Mutating a minibinder against a cation transporter dimerization domain

The target was a cation transporter dimerization domain-containing protein from an unclassified Pseudoalteromonas.

Target sequence: APHKETQERIKQSLNEFPEVNGIHHMHFWSLDGERHVLTAHLELSDNFDVKELIKLKQEVAAKLSSYHLSHTTIEFEFLNENCRDEAE

Starting binder sequence: MSRKEKRRLIEQKWEERDRQINSYFAQKERIRARAARTGDHARADREIRAVNAKMMAAAFQFERELAAIH

In silico complex, binder last:
Amino acid sequence: APHKETQERIKQSLNEFPEVNGIHHMHFWSLDGERHVLTAHLELSDNFDVKELIKLKQEVAAKLSSYHLSHTTIEFEFLNENCRDEAE
Amino acid sequence: MSRKEKRRLIEQKWEERDRQINSYFAQKERIRARAARTGDHARADREIRAVNAKMMAAAFQFERELAAIH
């Protein structure tokens, strides 16, 4: 069925972003056989500032626009923090 | 709240969300299995739509919970 194939294509598309280091908690399901819902938690490769995150979110949304998604919940997780207080 | 604590709480919310979504998936699978046995696809269709509506409400609630952490 195209549902599993579509989910794998979405995963591949998200992994193509150099800012994305991993994909966790990904769920993809049909709302009504035509429209789909995606939820995912994206692990980032760096600690991006607010402008960079906004741009990345826009790029991710644009990439996903071709998949007939009626709703998405995408959360970004920082992997590391250079010179951040938590390392001290 | 420290960034480490915030990350842990967010991960906990995602784990809870996984269990919630999988419970809805199991519910839909039971409905589909009954339809396969009985041929009553009209009833199954109505029940699936109701589960999907609950899944959407849950998705919006989850987004609110994540926003409250950030």

All structures and binding effects described here were predicted by computation, and none was measured.

1. W14Y, in the binder's first helix, made predicted binding much weaker than that of the starting design. The tryptophan had rested against target H25, T39, A40, H41 and E75, whereas the tyrosine variant could not be placed reliably on the target. Tyrosine is also aromatic, but its single ring probably could not cover the patch spanned by the larger indole. The starting design remained the running best.

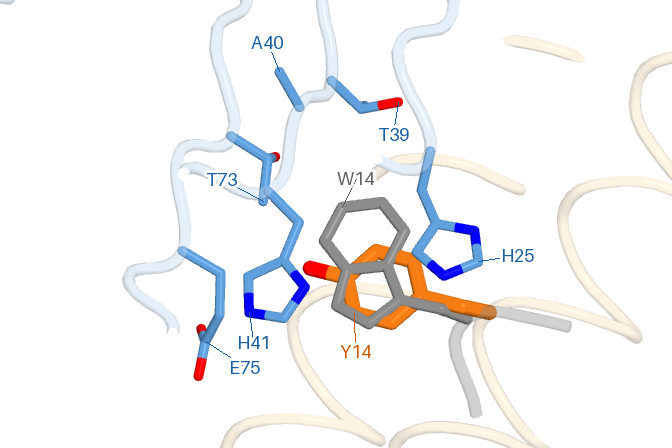
W14Y is shown near target H25, T39, A40, H41 and E75, with the old side chain gray, the new one orange and target residues blue. These views use one predicted model apiece and draw its polar contacts as dashes; a bond that most other predictions lack is treated as absent in the text.

2. N52Y and F60L, both in the second helix, gave a variant that was inferior by the score. Binder N52 had touched target L31 and hydrogen-bonded to its backbone, while F60 had leaned on target H71. No dependable binding arrangement emerged for the variant. Either a bulky ring in place of the small amide or the loss of an aromatic partner for H71 could have been responsible, and both mutations were dropped.

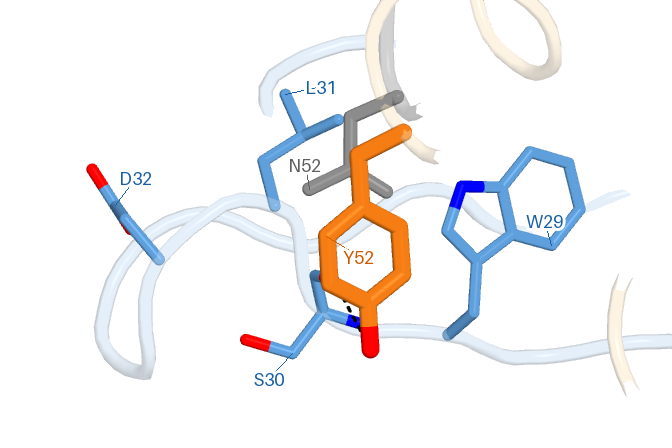
N52Y is shown beside target W29, S30, L31 and D32.

3. With I21E and E63A, the binder was predicted to bind far worse. I21, in the first helix, had lain against target H27, and E63, in the second, had hydrogen-bonded to target H71 and T73. The variant's position on the target was uncertain. Putting a charge at a nonpolar contact and removing a hydrogen-bonding carboxylate could each have been costly, and neither was kept.

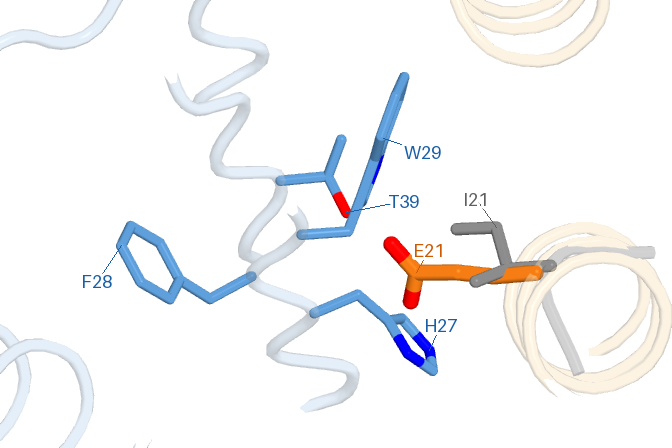
I21E is shown near target H27, F28, W29 and T39, with the variant overlaid on the earlier design's pose.

4. F25M and N52D together left predicted binding about the same. Methionine at binder position 25, in the first helix, preserved the contact with target W29. D52 still touched target L31, but its hydrogen bond went to the backbone of target D32. Elsewhere, binder I21 reached W29 and binder K28 bonded to the backbone of target S30, while binder M56 lost touch with W29. These gains and losses may have cancelled, and the running best did not change.

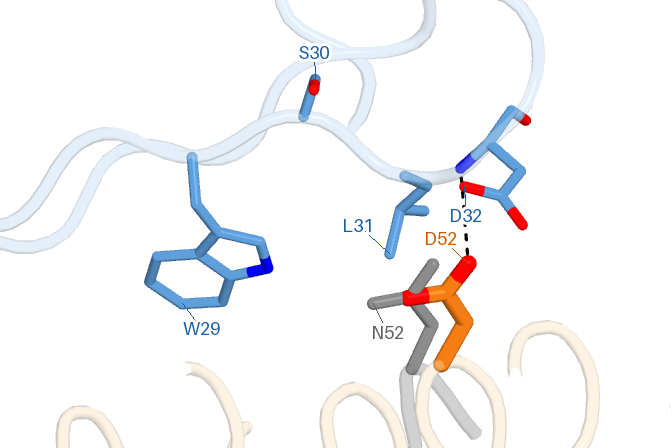
N52D is shown with target W29, S30, L31 and D32.

5. I21L strengthened predicted binding. Leucine sat against target H27 just as isoleucine had, so the contacts alone did not explain the gain. The two side chains have the same size, but leucine branches farther from the backbone and generally suits a helix better, which may have helped. This variant became the running best.

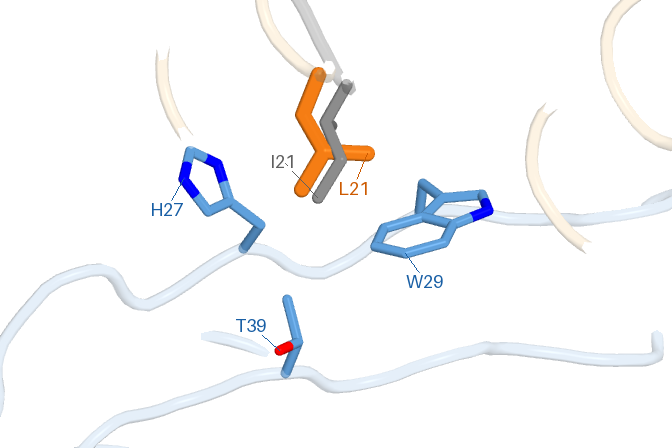
I21L is shown next to target H27, W29 and T39.

6. The pair R8E and F62Y was far inferior by the score. Binder R8, in the first helix, had made no lasting target contact, and F62, in the second, had rested on target T73. The variant had no trustworthy placement. The added hydroxyl may have fitted poorly near T73, or the charge reversal may have been unfavorable against an acidic target. Both were discarded.

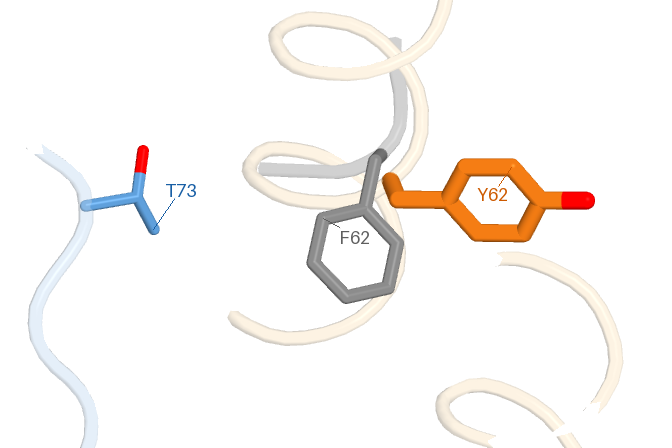
F62Y is shown beside target T73.

7. K4G and L21F, both in the first helix, weakened predicted binding greatly. In the running best, K4 had formed a salt bridge with target E86 and L21 had contacted target H27, but the variant's contacts could not be established. Glycine removes the charge and tends to loosen a helix, while phenylalanine may have been too large for the space beside H27. The two effects could not be separated, and K4 and L21 stayed.

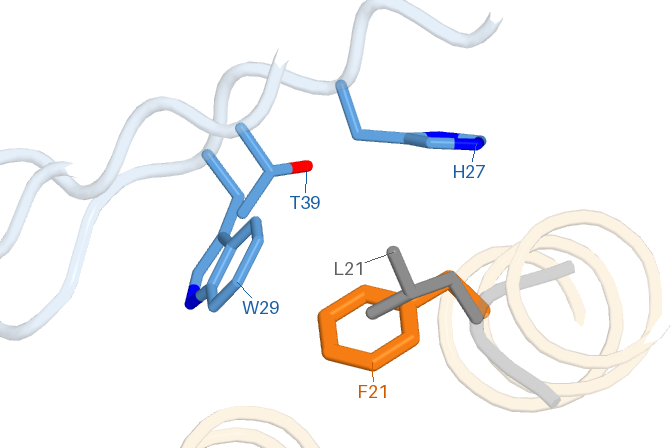
L21F is shown among target H27, W29 and T39.

8. E63N alone was predicted to bind worse. The glutamate's hydrogen bonds to target H71 and T73 disappeared, and the asparagine only grazed target T73 and E75. A salt bridge from binder R7 to target E77 was also lost. The neutral amide seemed a poor substitute for a carboxylate at this site, so E63 was retained.

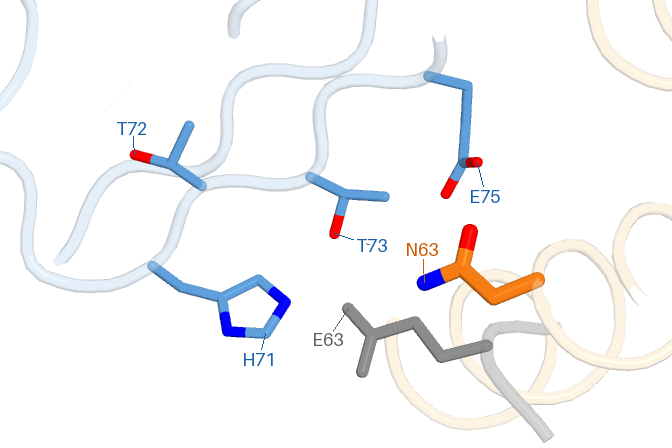
E63N is shown facing target H71, T72, T73 and E75.

9. After R7M and E15L in the first helix, predicted binding was weaker. R7 had made a salt bridge with target E77 and a hydrogen bond to the backbone of target F78. Methionine still touched E77 but made neither bond. L15 lay more fully against target H25 than the glutamate had, yet this apparently did not make up for the lost polar interactions. The variant was set aside.

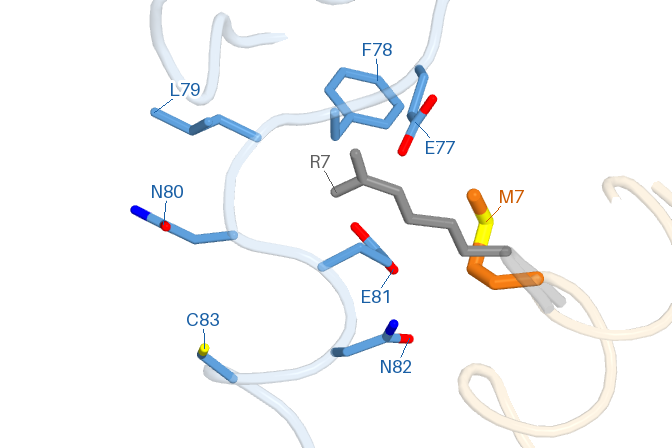
R7M is shown alongside the target stretch from E77 to C83.

10. Combining F25H with M56I gave a design inferior by the score. Binder F25 had touched target H27 and W29 in the running best, and the histidine kept only W29. In the second helix, M56 had contacted target L31 and H71, whereas isoleucine contacted L31 and W29. The shorter, branched side chain may have lacked the reach for H71, although the more polar ring at position 25 could also have contributed. Neither mutation was carried forward.

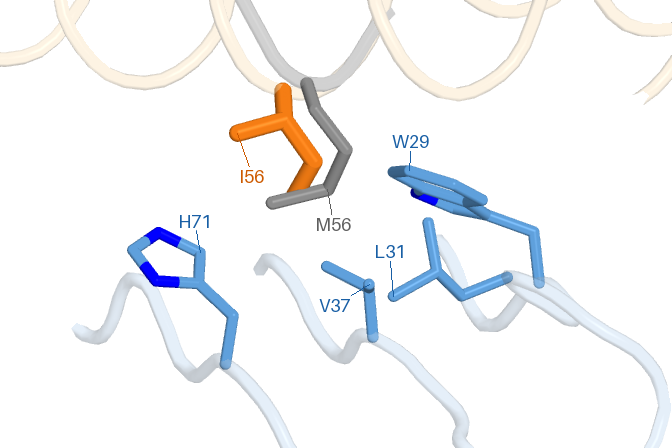
M56I is shown with target W29, L31, V37 and H71.

11. R17F and A59T together made predicted binding stronger. R17, in the first helix, had lacked a stable target partner, but phenylalanine settled against target H27 and T39. In the second helix, A59 had only brushed target H71, and threonine lightly touched T39 and T73 as well. Binder N52 gained a contact with target W29 and binder M56 one with target V37, while binder F62 lost T73. The new aromatic contact was a plausible source of the gain, though neither mutation was tested alone. Both entered the running best.

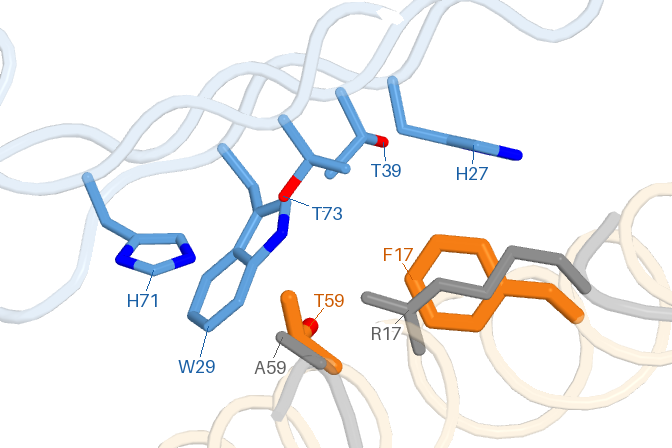
R17F and A59T are shown against target H27, W29, T39, H71 and T73.

12. M55E, in the second helix, was predicted to bind much worse. Methionine had lain against the indole of target W29, and with glutamate no reliable complex was obtained. A carboxylate is costly to remove from water and was probably a poor match for that largely nonpolar ring. M55 stayed.

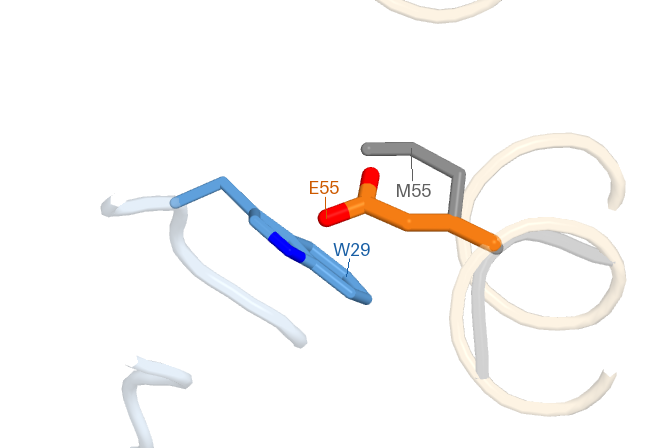
M55E is shown beside target W29, with the variant superimposed on the earlier design's pose.

13. The variant carrying F25V and E63D was superior by the score. Aspartate kept the hydrogen bonds to target H71 and T73. Valine gave up the contact that F25 had made with target W29, and binder N52 no longer rested against target L31, so the contacts offered no clear reason for the gain. A shorter carboxylate may have held the same bonds with less flexibility, but its share could not be isolated. Since the similarly sized asparagine had lost those bonds, charge seemed to matter more than length. This variant became the running best.

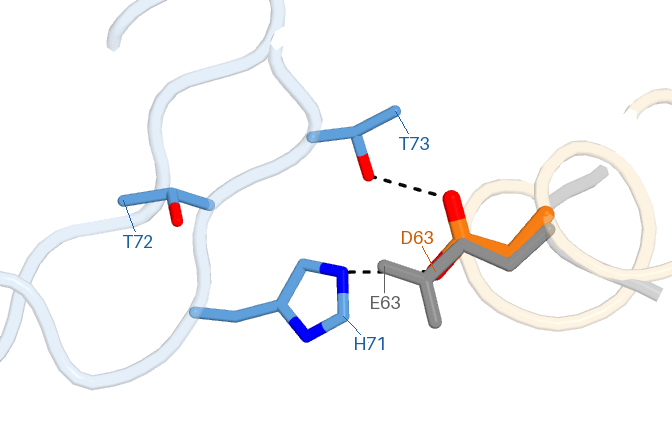
E63D is shown near target H71, T72 and T73.

14. E11V, in the first helix, left predicted binding far weaker. The glutamate had hydrogen-bonded to target H25, while valine made no persistent target contact. Binder D18 also stopped packing against target H27. The bond from E11 may therefore have helped seat this part of the helix, and valine's low helix preference could have added to the cost. E11 was kept.

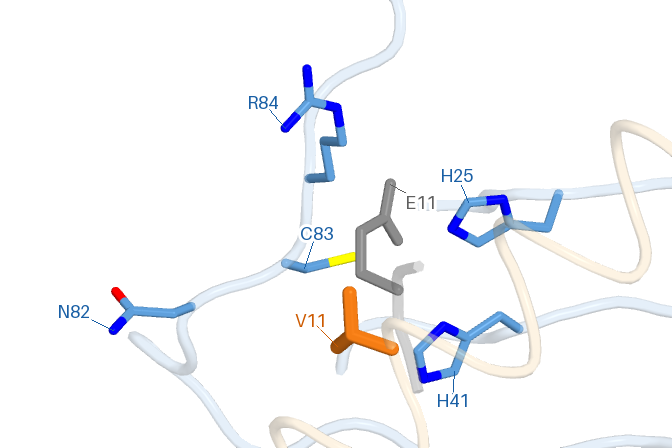
E11V is shown with target H25, H41, N82, C83 and R84.

15. M56S proved far inferior by the score. Methionine had spanned target W29, L31 and H71, but serine only skimmed the first two. The small polar side chain probably left this space unfilled, in line with the loss of H71 seen earlier with isoleucine. The mutation was rejected.

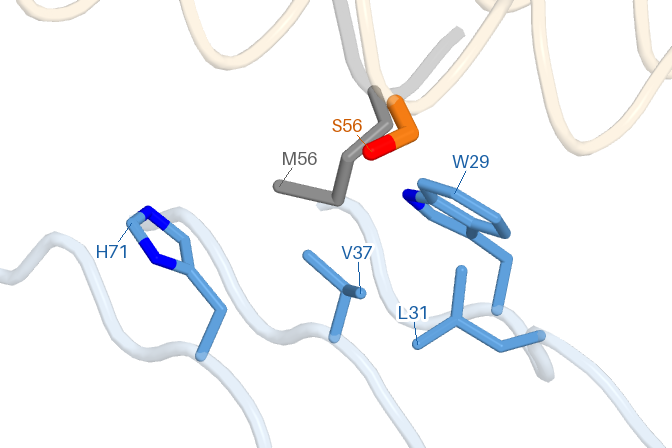
M56S is shown among target W29, L31, V37 and H71.

16. With R3Q and T59I, predicted binding became much weaker. Near the start of the first helix, position 3 made only glancing contact with target E81 as either residue. I59 pressed against target W29, T39 and H71, which threonine had merely brushed, so lost contacts did not explain the result. Isoleucine may have crowded the site, or losing arginine may have reduced attraction to the acidic target loop. Neither mutation was adopted.

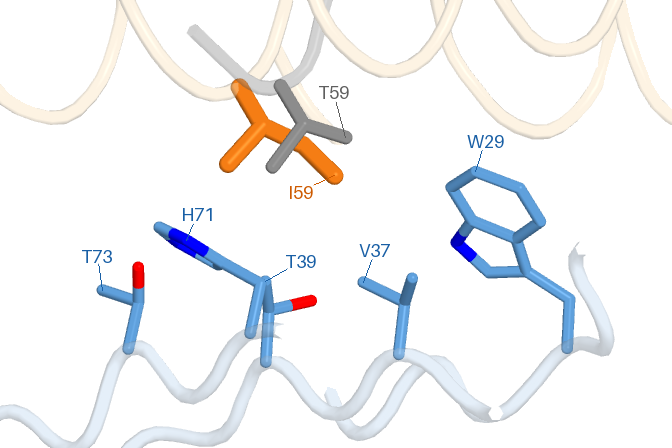
T59I is shown facing target W29, V37, T39, H71 and T73.

The best design overall was variant 13, which carried R17F, I21L, F25V, A59T and E63D. It was predicted to bind far better than the starting design, and its interface was modelled with confidence.

Final binder sequence: MSRKEKRRLIEQKWEEFDRQLNSYVAQKERIRARAARTGDHARADREIRAVNAKMMAATFQFDRELAAIH

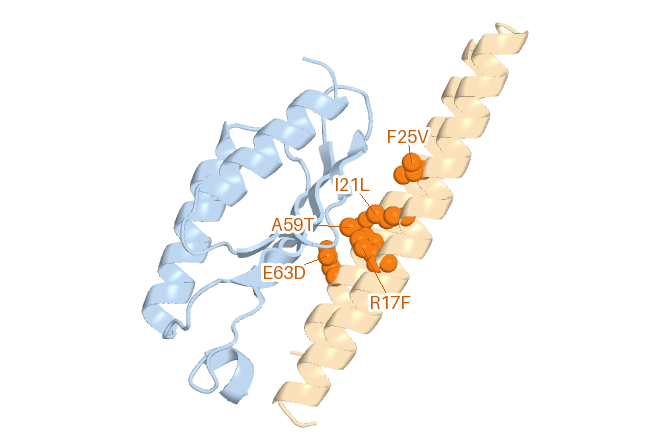
The whole final complex is shown with the target pale blue, the binder pale orange and the side chains that differ from the start as orange spheres.

The predictions favored a binder that laid two helices across the target's strands and neighboring loops. On the first helix, they favored a large indole at position 14 over target H25, T39, A40, H41 and E75, and leucine at 21 against target H27. Phenylalanine at 17, introduced in a pair, added contact with H27 and T39. Carboxylates supplied the hydrogen bonds, from binder E11 to target H25 and from binder D18 to both H25 and H27.

On the second helix, the predictions favored long nonpolar side chains at 55 and 56, with both methionines on target W29 and M56 also reaching L31 and H71. They also favored a carboxylate at 63 for target H71 and T73. Binder N52 bonded to the backbone of target L31, F60 rested on target H71, and H70 in the terminal loop bonded to target E75, though none of these three was changed alone. Binder position 25 did not need an aromatic ring.

The clearest changes to avoid, by prediction, were a smaller ring at 14, valine in place of the hydrogen-bonding E11, a negative charge at 55, a small polar residue at 56 and a neutral amide at 63. Paired mutations gave less certain warnings against a charge or a bulky ring at 21, extra bulk at 59, and loss of the basic residues near the binder's N-terminus.